# A helical minibinder against the ChpT histidine phosphotransferase

The starting design was an 88-residue minibinder that laid two helices along a helical face of its target, a histidine phosphotransferase ChpT C-terminal domain-containing protein from Alphaproteobacteria. All structures and binding effects here were predicted by a model, and experiments might show otherwise.

Target sequence: MKDIIELSAPDLAAMLCSRVCHDLINPVGAIGNGLEALDDPAQKEMADMAHDLIKNAAKQSLAKLEFARLAYGASSMAGTQFDTRECGRVAELLFDIEKADLDWRIDPVMVPKNKGKLLMNMLIIAAGSVPRGGIVTVEMRGETGREIIDIKAMGTLEKKHKTLIPAGVEDLIAGNPHDGVDARSIQPFYCGLLARMVDMKVKVTLEDGVFHFTATPN

Starting binder: DDDDDDIAAFLSFLTRLGRRIKRLFDNDDDEDEEKKEQKKKLFDIVFEIFDLIIDFLSFAFDEDDEFIQELWKFREEIKALRKKFDRR

The predicted pose of the binder on its target:
Amino acid sequence: MKDIIELSAPDLAAMLCSRVCHDLINPVGAIGNGLEALDDPAQKEMADMAHDLIKNAAKQSLAKLEFARLAYGASSMAGTQFDTRECGRVAELLFDIEKADLDWRIDPVMVPKNKGKLLMNMLIIAAGSVPRGGIVTVEMRGETGREIIDIKAMGTLEKKHKTLIPAGVEDLIAGNPHDGVDARSIQPFYCGLLARMVDMKVKVTLEDGVFHFTATPN
Amino acid sequence: DDDDDDIAAFLSFLTRLGRRIKRLFDNDDDEDEEKKEQKKKLFDIVFEIFDLIIDFLSFAFDEDDEFIQELWKFREEIKALRKKFDRR
């Protein structure tokens, strides 16, 4: 059995923050560029395009920030819970800016905070399994307090939308990646950490063009 | 290390963006009321995004961290700018 890489809480927080900062540079920068264009008196015809650019960049920024708050926010005391209605709302905002469509089949329920965070982290990994688009279907099934998180992803277009296991994700989730962990890889590593914190086993498979991604209570 | 460099670069970027917003706000005195209203709607969206960024970053750092002190300084600058903007 290979040793799991241990990150201190400060190192984990810094890597997650660095990842979020990196993801926000482009959409936040586009807001700035759009504002500059609006203030240019020589480009009146461009004003409508600049307004649309800012609106789209704000939508991108807000979706990513709302997702990061749920997926990466620091754990609070035991007993803190997430409402899966809020998880679903935030997931739909994120998938509205992703290429894949979300089929959210989770009934409203309160879950422990770290299980809700695990759900959110599993969803963005699943979006990465259909990089050219497709559908990501998520459900929680089984007995209350011991629900299985069950995600399936599949590309639906003929030749150019293929389902894959994102590179390195299995080792990162297991907590022993060959090349270590950094801000670019921290997200799947954190997914594995969350699964261990809530005593769940994660399984990733690709069968018949379908990406299967489950978390099951131990 | 590389994570601290990324975070510092993002804070510098936000500071430059805040200065750009202040410049645009300070230079709008001659604009008609329709243009001022359009800019107000967009600035409200930008300020909301900044509030969310500040909230997320402040959550990740201890109060004694040097980056949190720079973040609090930036937060106060944005609060002052928004207060001035809302009065107009």

The binder's first helix ran from D3, beside target A14 and M15, past F10 and F13 on a largely nonpolar stretch, to R20 and R23, which formed salt bridges with target E36. The second helix came back alongside it, placing L42 on target H51 and I54, I49 on target A58, S61 and L62, and F56 among target C17, V20, A68 and Y72. Each variant swapped binder residues in the template, meaning the best design up to that point.

## The middle of the helical face

The first variant combined L14->E, L17->Y and F61->V. Both leucines grazed target V28, L17 also brushed target G32, and F61 had no stable partner. Predicted binding was much weaker, and the binder could not be placed reliably. A charge and a bulky ring beside this nonpolar surface may have disturbed the interface or the binder's own fold.

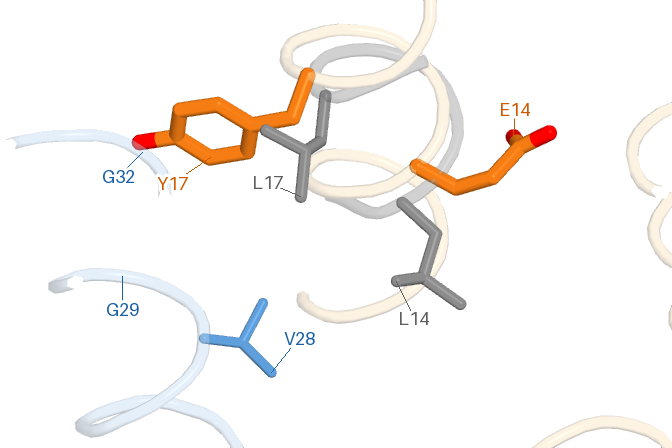
L17->Y and L14->E near target V28, G29 and G32, with old side chains in gray, new ones in orange and target residues in blue. Throughout, dashed lines are the polar contacts of just the one model drawn; only those that persist from model to model count as bonds in the text.

Next came I7->L, F10->Y and I49->S. I7 had rested on target C17 and S18, F10 on target C21, L24 and I25, and I49 on target A58, S61 and L62. The result was far weaker predicted binding, with no trustworthy arrangement of the complex. Two new hydroxyls in mostly nonpolar surroundings were a plausible cause, since burying one without a partner is costly.

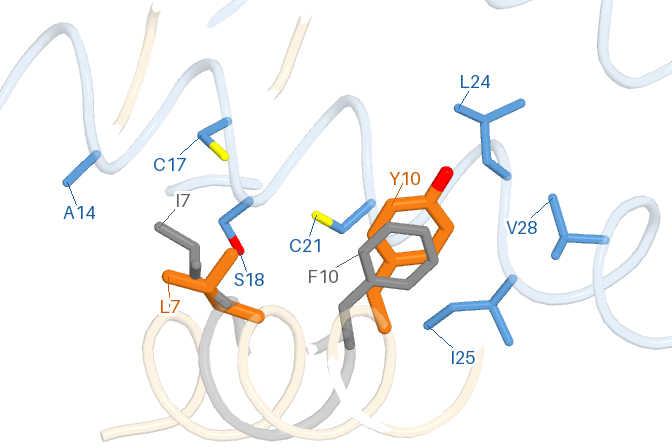
F10->Y and I7->L beside target C17, S18, C21, L24 and I25.

E48->K changed a residue with no lasting target contact, while I49->V trimmed the side chain facing target A58, S61 and L62. Predicted binding was stronger, and this became the template. V49 kept all three partners and K48 just reached target L62. Both R20 and R23 lost their salt bridges to target E36, with R23 pairing with target D39 instead. A smaller but still nonpolar residue may have let the helices settle better, though either swap could have been responsible.

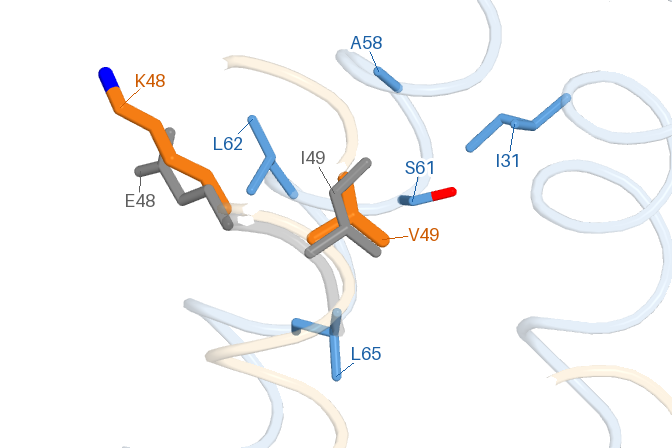
I49->V and E48->K opposite target I31, A58, S61, L62 and L65.

## Around target C17 and Y72

K39->N and F61->W altered opposite ends of the interface, where K39 now lightly touched target H51 and F61 held nothing consistently. Modelled binding came out weaker. N39 hydrogen-bonded to target H51 and W61 lay against target A14, so the contacts did not explain the loss.

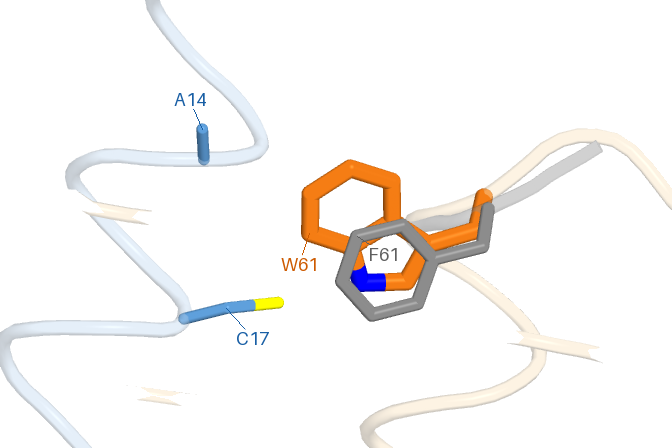
F61->W near target A14 and C17.

Another variant carried D3->H, N27->K and F56->I. D3 had sat against target A14, M15 and S18, N27 had skimmed target D39, and F56 had filled the pocket of target C17, V20, A68 and Y72. Predicted binding weakened sharply. H3 kept only target M15, and I56 reached only target V20 and L65. K27 gained a salt bridge and a backbone hydrogen bond with target D39, which apparently could not offset the lost packing.

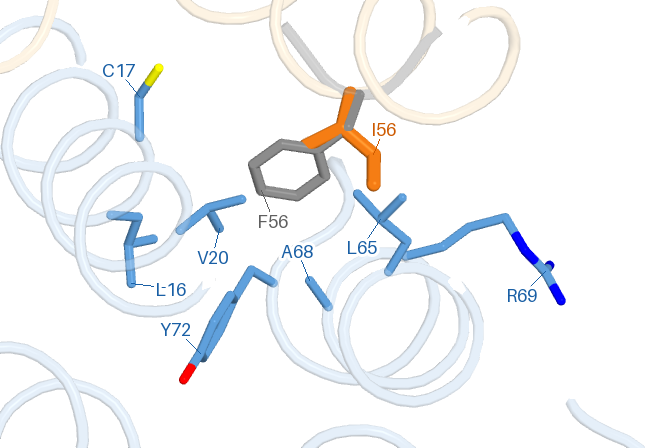
F56->I among target C17, V20, L65, A68 and Y72.

L14->K and A60->V replaced two marginal contacts, L14 with target V28 and A60 with target A13 and C17. The pair was predicted to bind much more weakly. K14 found no partner and V60 pressed on target A13 and C17, while D3 came off target A14 and M15 and D6 lost its hydrogen bond to target S18. Valine may have wedged this end apart, or lysine may have unsettled the first helix.

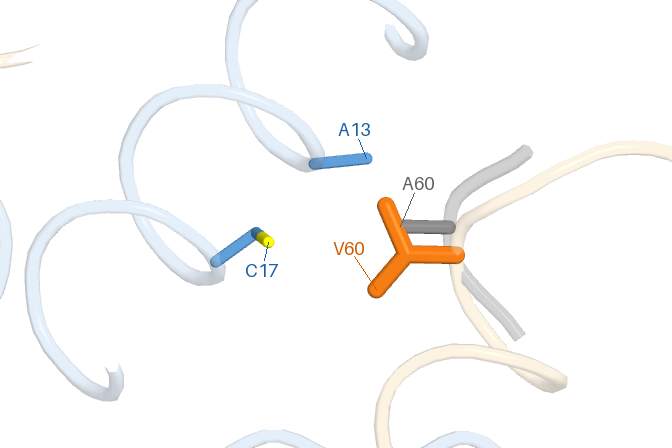
A60->V facing target A13 and C17.

D6->A changed the residue hydrogen-bonded to target S18, and F59->R changed a ring at the fringe of target G73, A74 and S75. Predicted binding was essentially unchanged, and the template stayed. A6 only brushed target S18, and R59 made no persistent contact. Both positions probably lay far enough toward the rim to tolerate change.

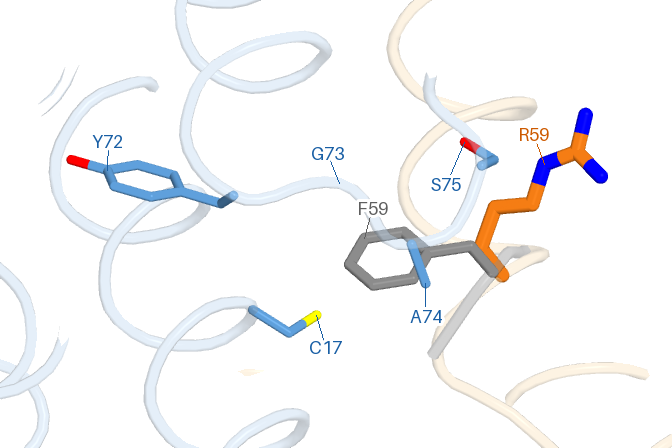
F59->R beside target Y72, G73, A74 and S75.

F56->R and F59->V exchanged both the ring in the pocket by target V20 and Y72 and the ring skirting target A74. Binding was far weaker in the prediction, which gave no dependable pose. Since F59 had just seemed dispensable, the likelier cause was a charge in the nonpolar pocket.

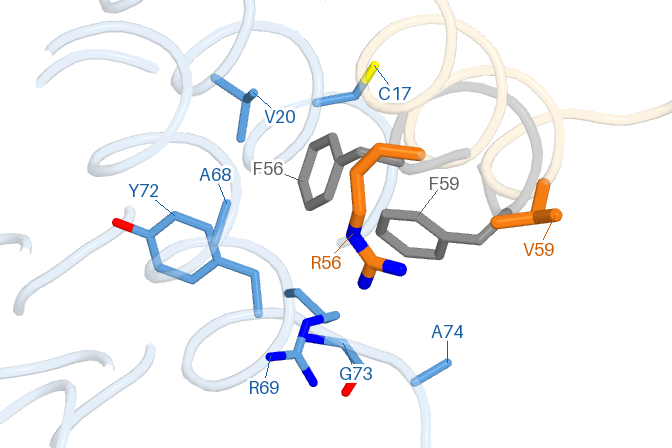
F56->R and F59->V with target C17, V20, A68, Y72 and A74.

L14->M was paired with F56->Y, the leucine having grazed target V28 and the phenylalanine having met target C17, V20, A68 and Y72. Predicted binding was weaker. M14 had no regular partner, and Y56 retained only target V20 and A68. The pocket seemed to suit a plain phenyl ring, with even an added hydroxyl shifting the fit, although M14 may have contributed.

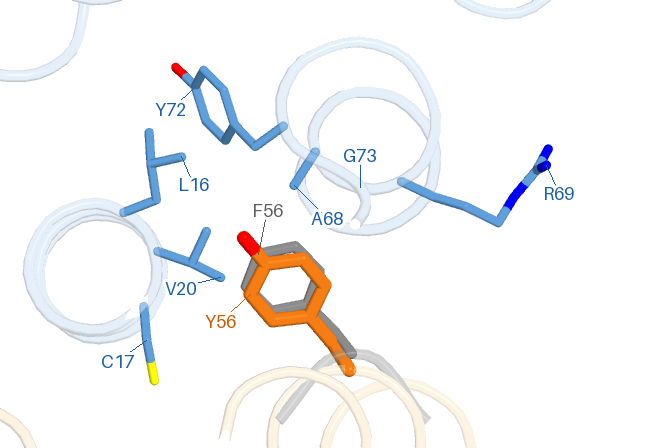
F56->Y among target C17, V20, A68, R69 and Y72.

I7->M and L57->M approached target C17 from both helices. L57 had leaned on it, while I7 sat loosely by target A14, C17, S18 and C21. The model gave weaker binding. Both methionines packed against target C17 and M57 added target C21, but F56 lost target C17 and D3 lost target A14 and M15. The longer chains may have crowded out their neighbours.

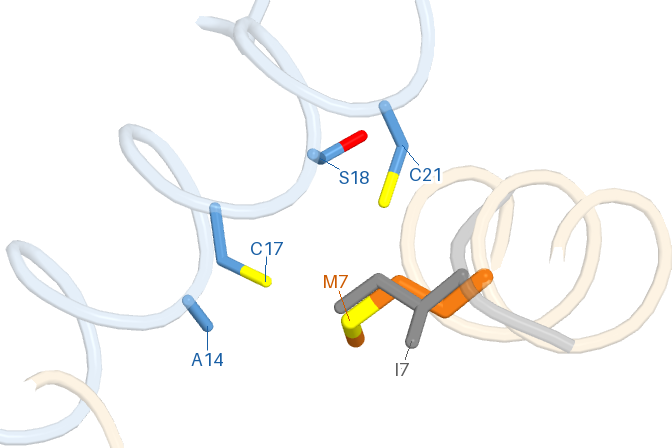
I7->M near target A14, C17, S18 and C21.

## The central patch and its flanks

F13->D and Q38->N replaced a ring lying over target V28 and G29 and an amide just within reach of target H51. Predicted binding weakened. Neither new residue held on to the target, and R23 lost its salt bridge to target D39. Glycine leaves a flat spot on a helix that a ring can cover, and a short, charged aspartate was probably a poor substitute.

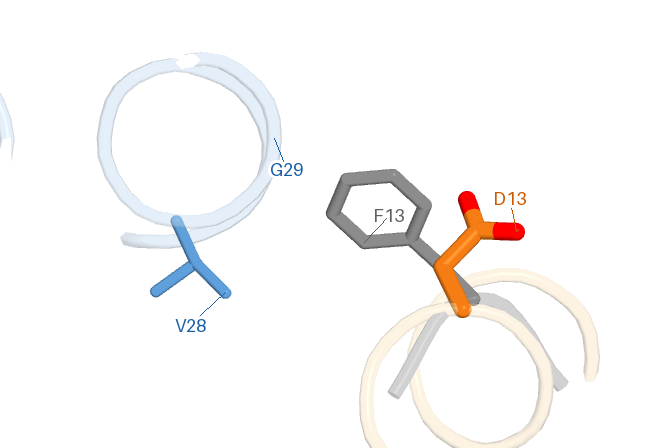
F13->D over target V28 and G29.

R23->N, K48->Y and F59->Y came together. R23 had paired with target D39, while K48 grazed target L62 and F59 the loop around target A74. Much weaker binding was predicted. The tyrosines settled on target L62 and A74, but N23 lost touch with the target, and R20 moved off target L35. Losing the salt bridge may have mattered, but it had also vanished harmlessly in the D6->A variant, so it was unlikely to be the whole explanation.

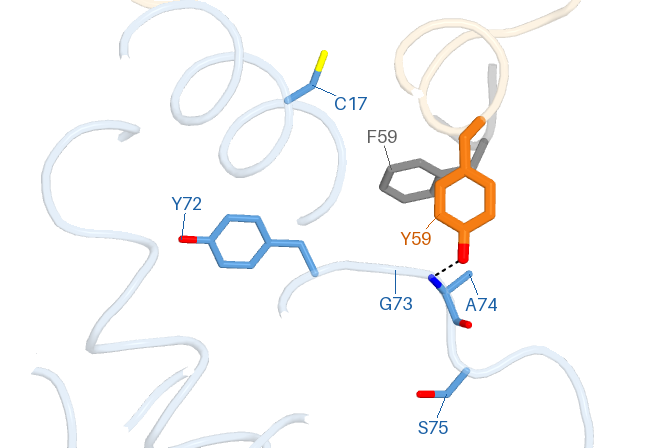
F59->Y beside target Y72, G73, A74 and S75.

V49->Y and A60->I enlarged the valine against target A58, S61 and L62 and the alanine near target A13 and C17. Predicted binding became far weaker, and no convincing complex emerged. The helices probably approached too closely at one or both sites to admit the extra bulk.

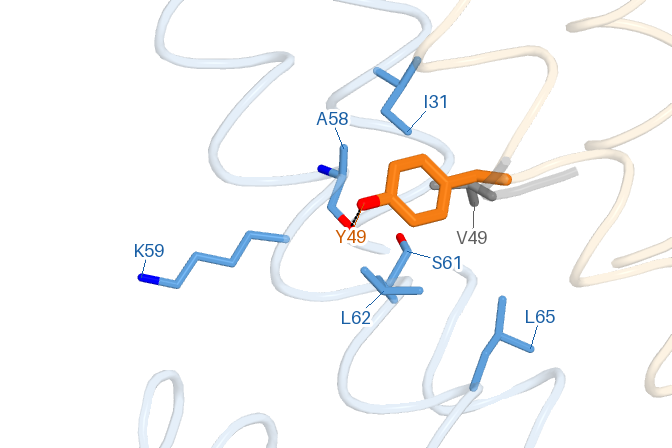
V49->Y opposite target I31, A58, S61, L62 and L65.

## The two ends of the interface

R20->L and L42->V changed residues lying on target L35 and E36 and on target H51 and I54, respectively. This variant had weaker predicted binding. Both new side chains kept those partners, but at the far end D3 left target A14 and M15 and D6 lost its bond to target S18. The binder may have rocked slightly, gaining central packing at the expense of its tip.

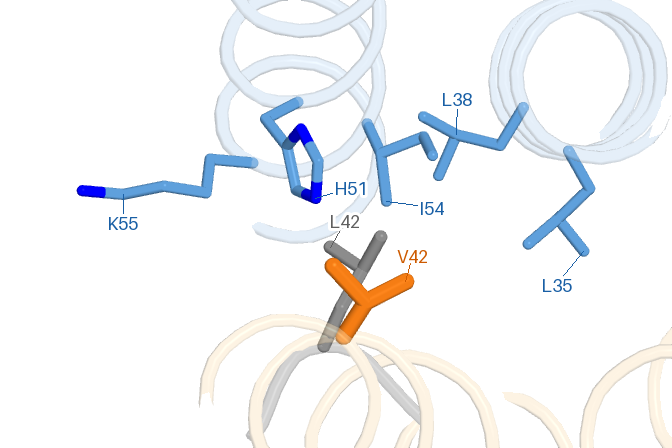
L42->V near target L35, L38, H51, I54 and K55.

D3->P was combined with L24->I. D3 had touched target A14, M15 and S18, and the binder's L24 had touched target L35, L38 and D39. Predicted binding strengthened, and both swaps entered the template. P3 stayed on target A14 and M15, I24 kept all three partners, L17 gained target L35, and R20 formed a salt bridge with target D39. Proline suits the first turn of a helix and offers a nonpolar surface, which may have helped, though its effect could not be separated from the isoleucine's.

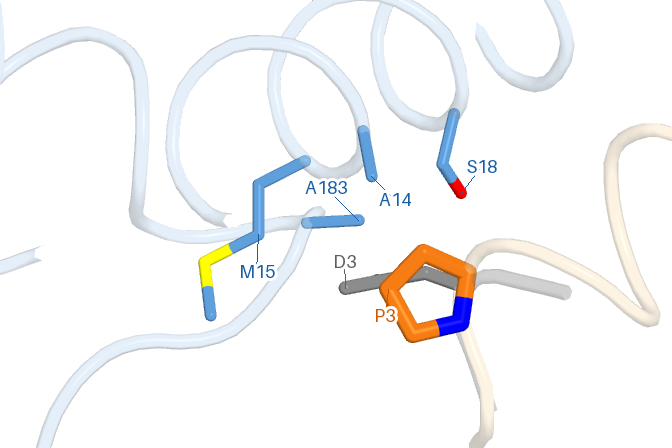
D3->P against target A14, M15 and S18.

K39->N, L42->V and A60->S followed. In this template K39 brushed target H51, L42 lay on target H51, I54 and K55, and A60 rested on target A13 and C17. The prediction was for stronger binding, and all three were carried forward. N39 hydrogen-bonded to target H51, V42 kept the leucine's partners, and S60 touched more lightly, while F56 gained target R69 and F61 gained target C17. N39 and V42 had each appeared in a variant with weaker predicted binding, so their value probably depended on the accompanying swaps, or the serine supplied the gain.

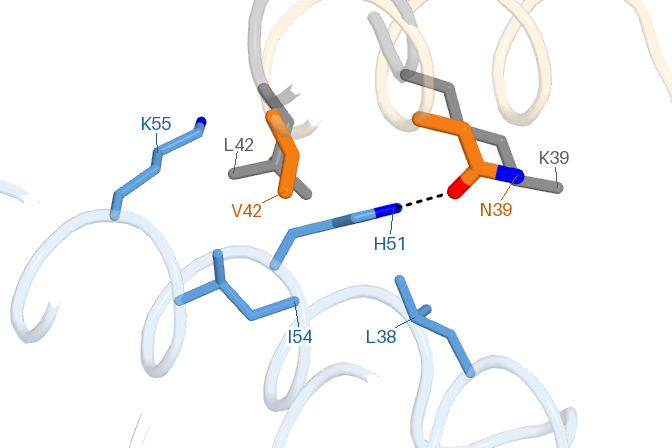
L42->V and K39->N beside target L38, H51, I54 and K55.

F10->Y, V42->L and L57->Q were then tried. F10 had covered target C21, L24 and V28, V42 had met target H51, I54 and K55, and L57 had leaned on target C17. Predicted binding was much weaker, with no reliable placement of the binder. Earlier templates had accommodated L42, so the polar groups at 10 and 57 were the likelier cause.

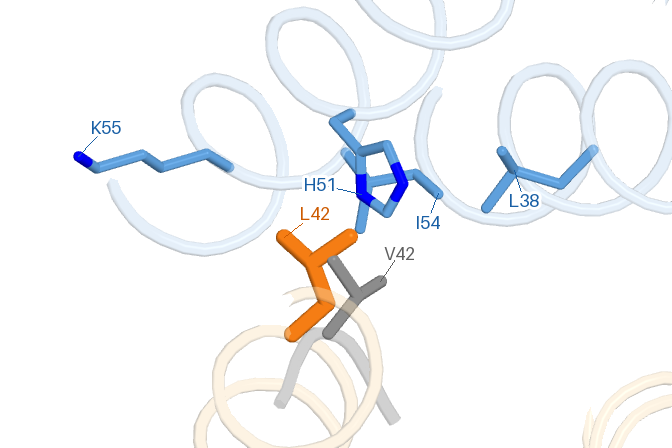
V42->L beside target L38, H51, I54 and K55.

## The interface as a whole

The best design carried D3->P, L24->I, K39->N, L42->V, E48->K, I49->V and A60->S. Its predicted binding was far stronger than the starting design's, and its interface was modelled with confidence.

Final binder: DDPDDDIAAFLSFLTRLGRRIKRIFDNDDDEDEEKKEQNKKVFDIVFKVFDLIIDFLSFSFDEDDEFIQELWKFREEIKALRKKFDRR

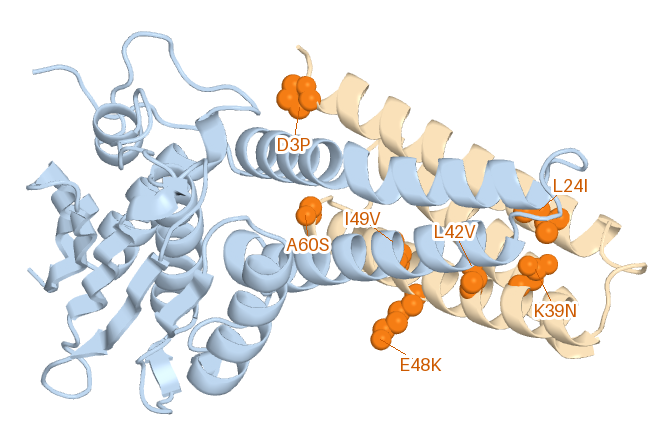
The final complex, with the target in pale blue, the binder in pale orange and side chains that differ from the start as orange spheres.

Because swaps always came in groups, the preferences of single positions remained inferences. The predictions favored a nonpolar binder face built on three phenylalanines: F10 on target C21, L24 and V28, F13 over target V28 and G29, and F56 in the pocket lined by target C17, V20, A68 and Y72. Aliphatic residues filled in around them, with I7 and L57 on target C17, I24 on target L35 and L38, and compact valines at 42 and 49. At the ends, the favored design had proline at 3, a small residue at 60, arginines at 20 and 23 facing target D39, and asparagine at 39 bonded to target H51.

The predictions went against variants that put polar or charged groups at binder positions 10, 13, 14, 49, 56 or 57, replaced F56 with any of the residues tried, or added bulk at 49 or 60. Positions 6 and 59 appeared more forgiving, and new contacts at the rim did not make up for disturbed packing in the core.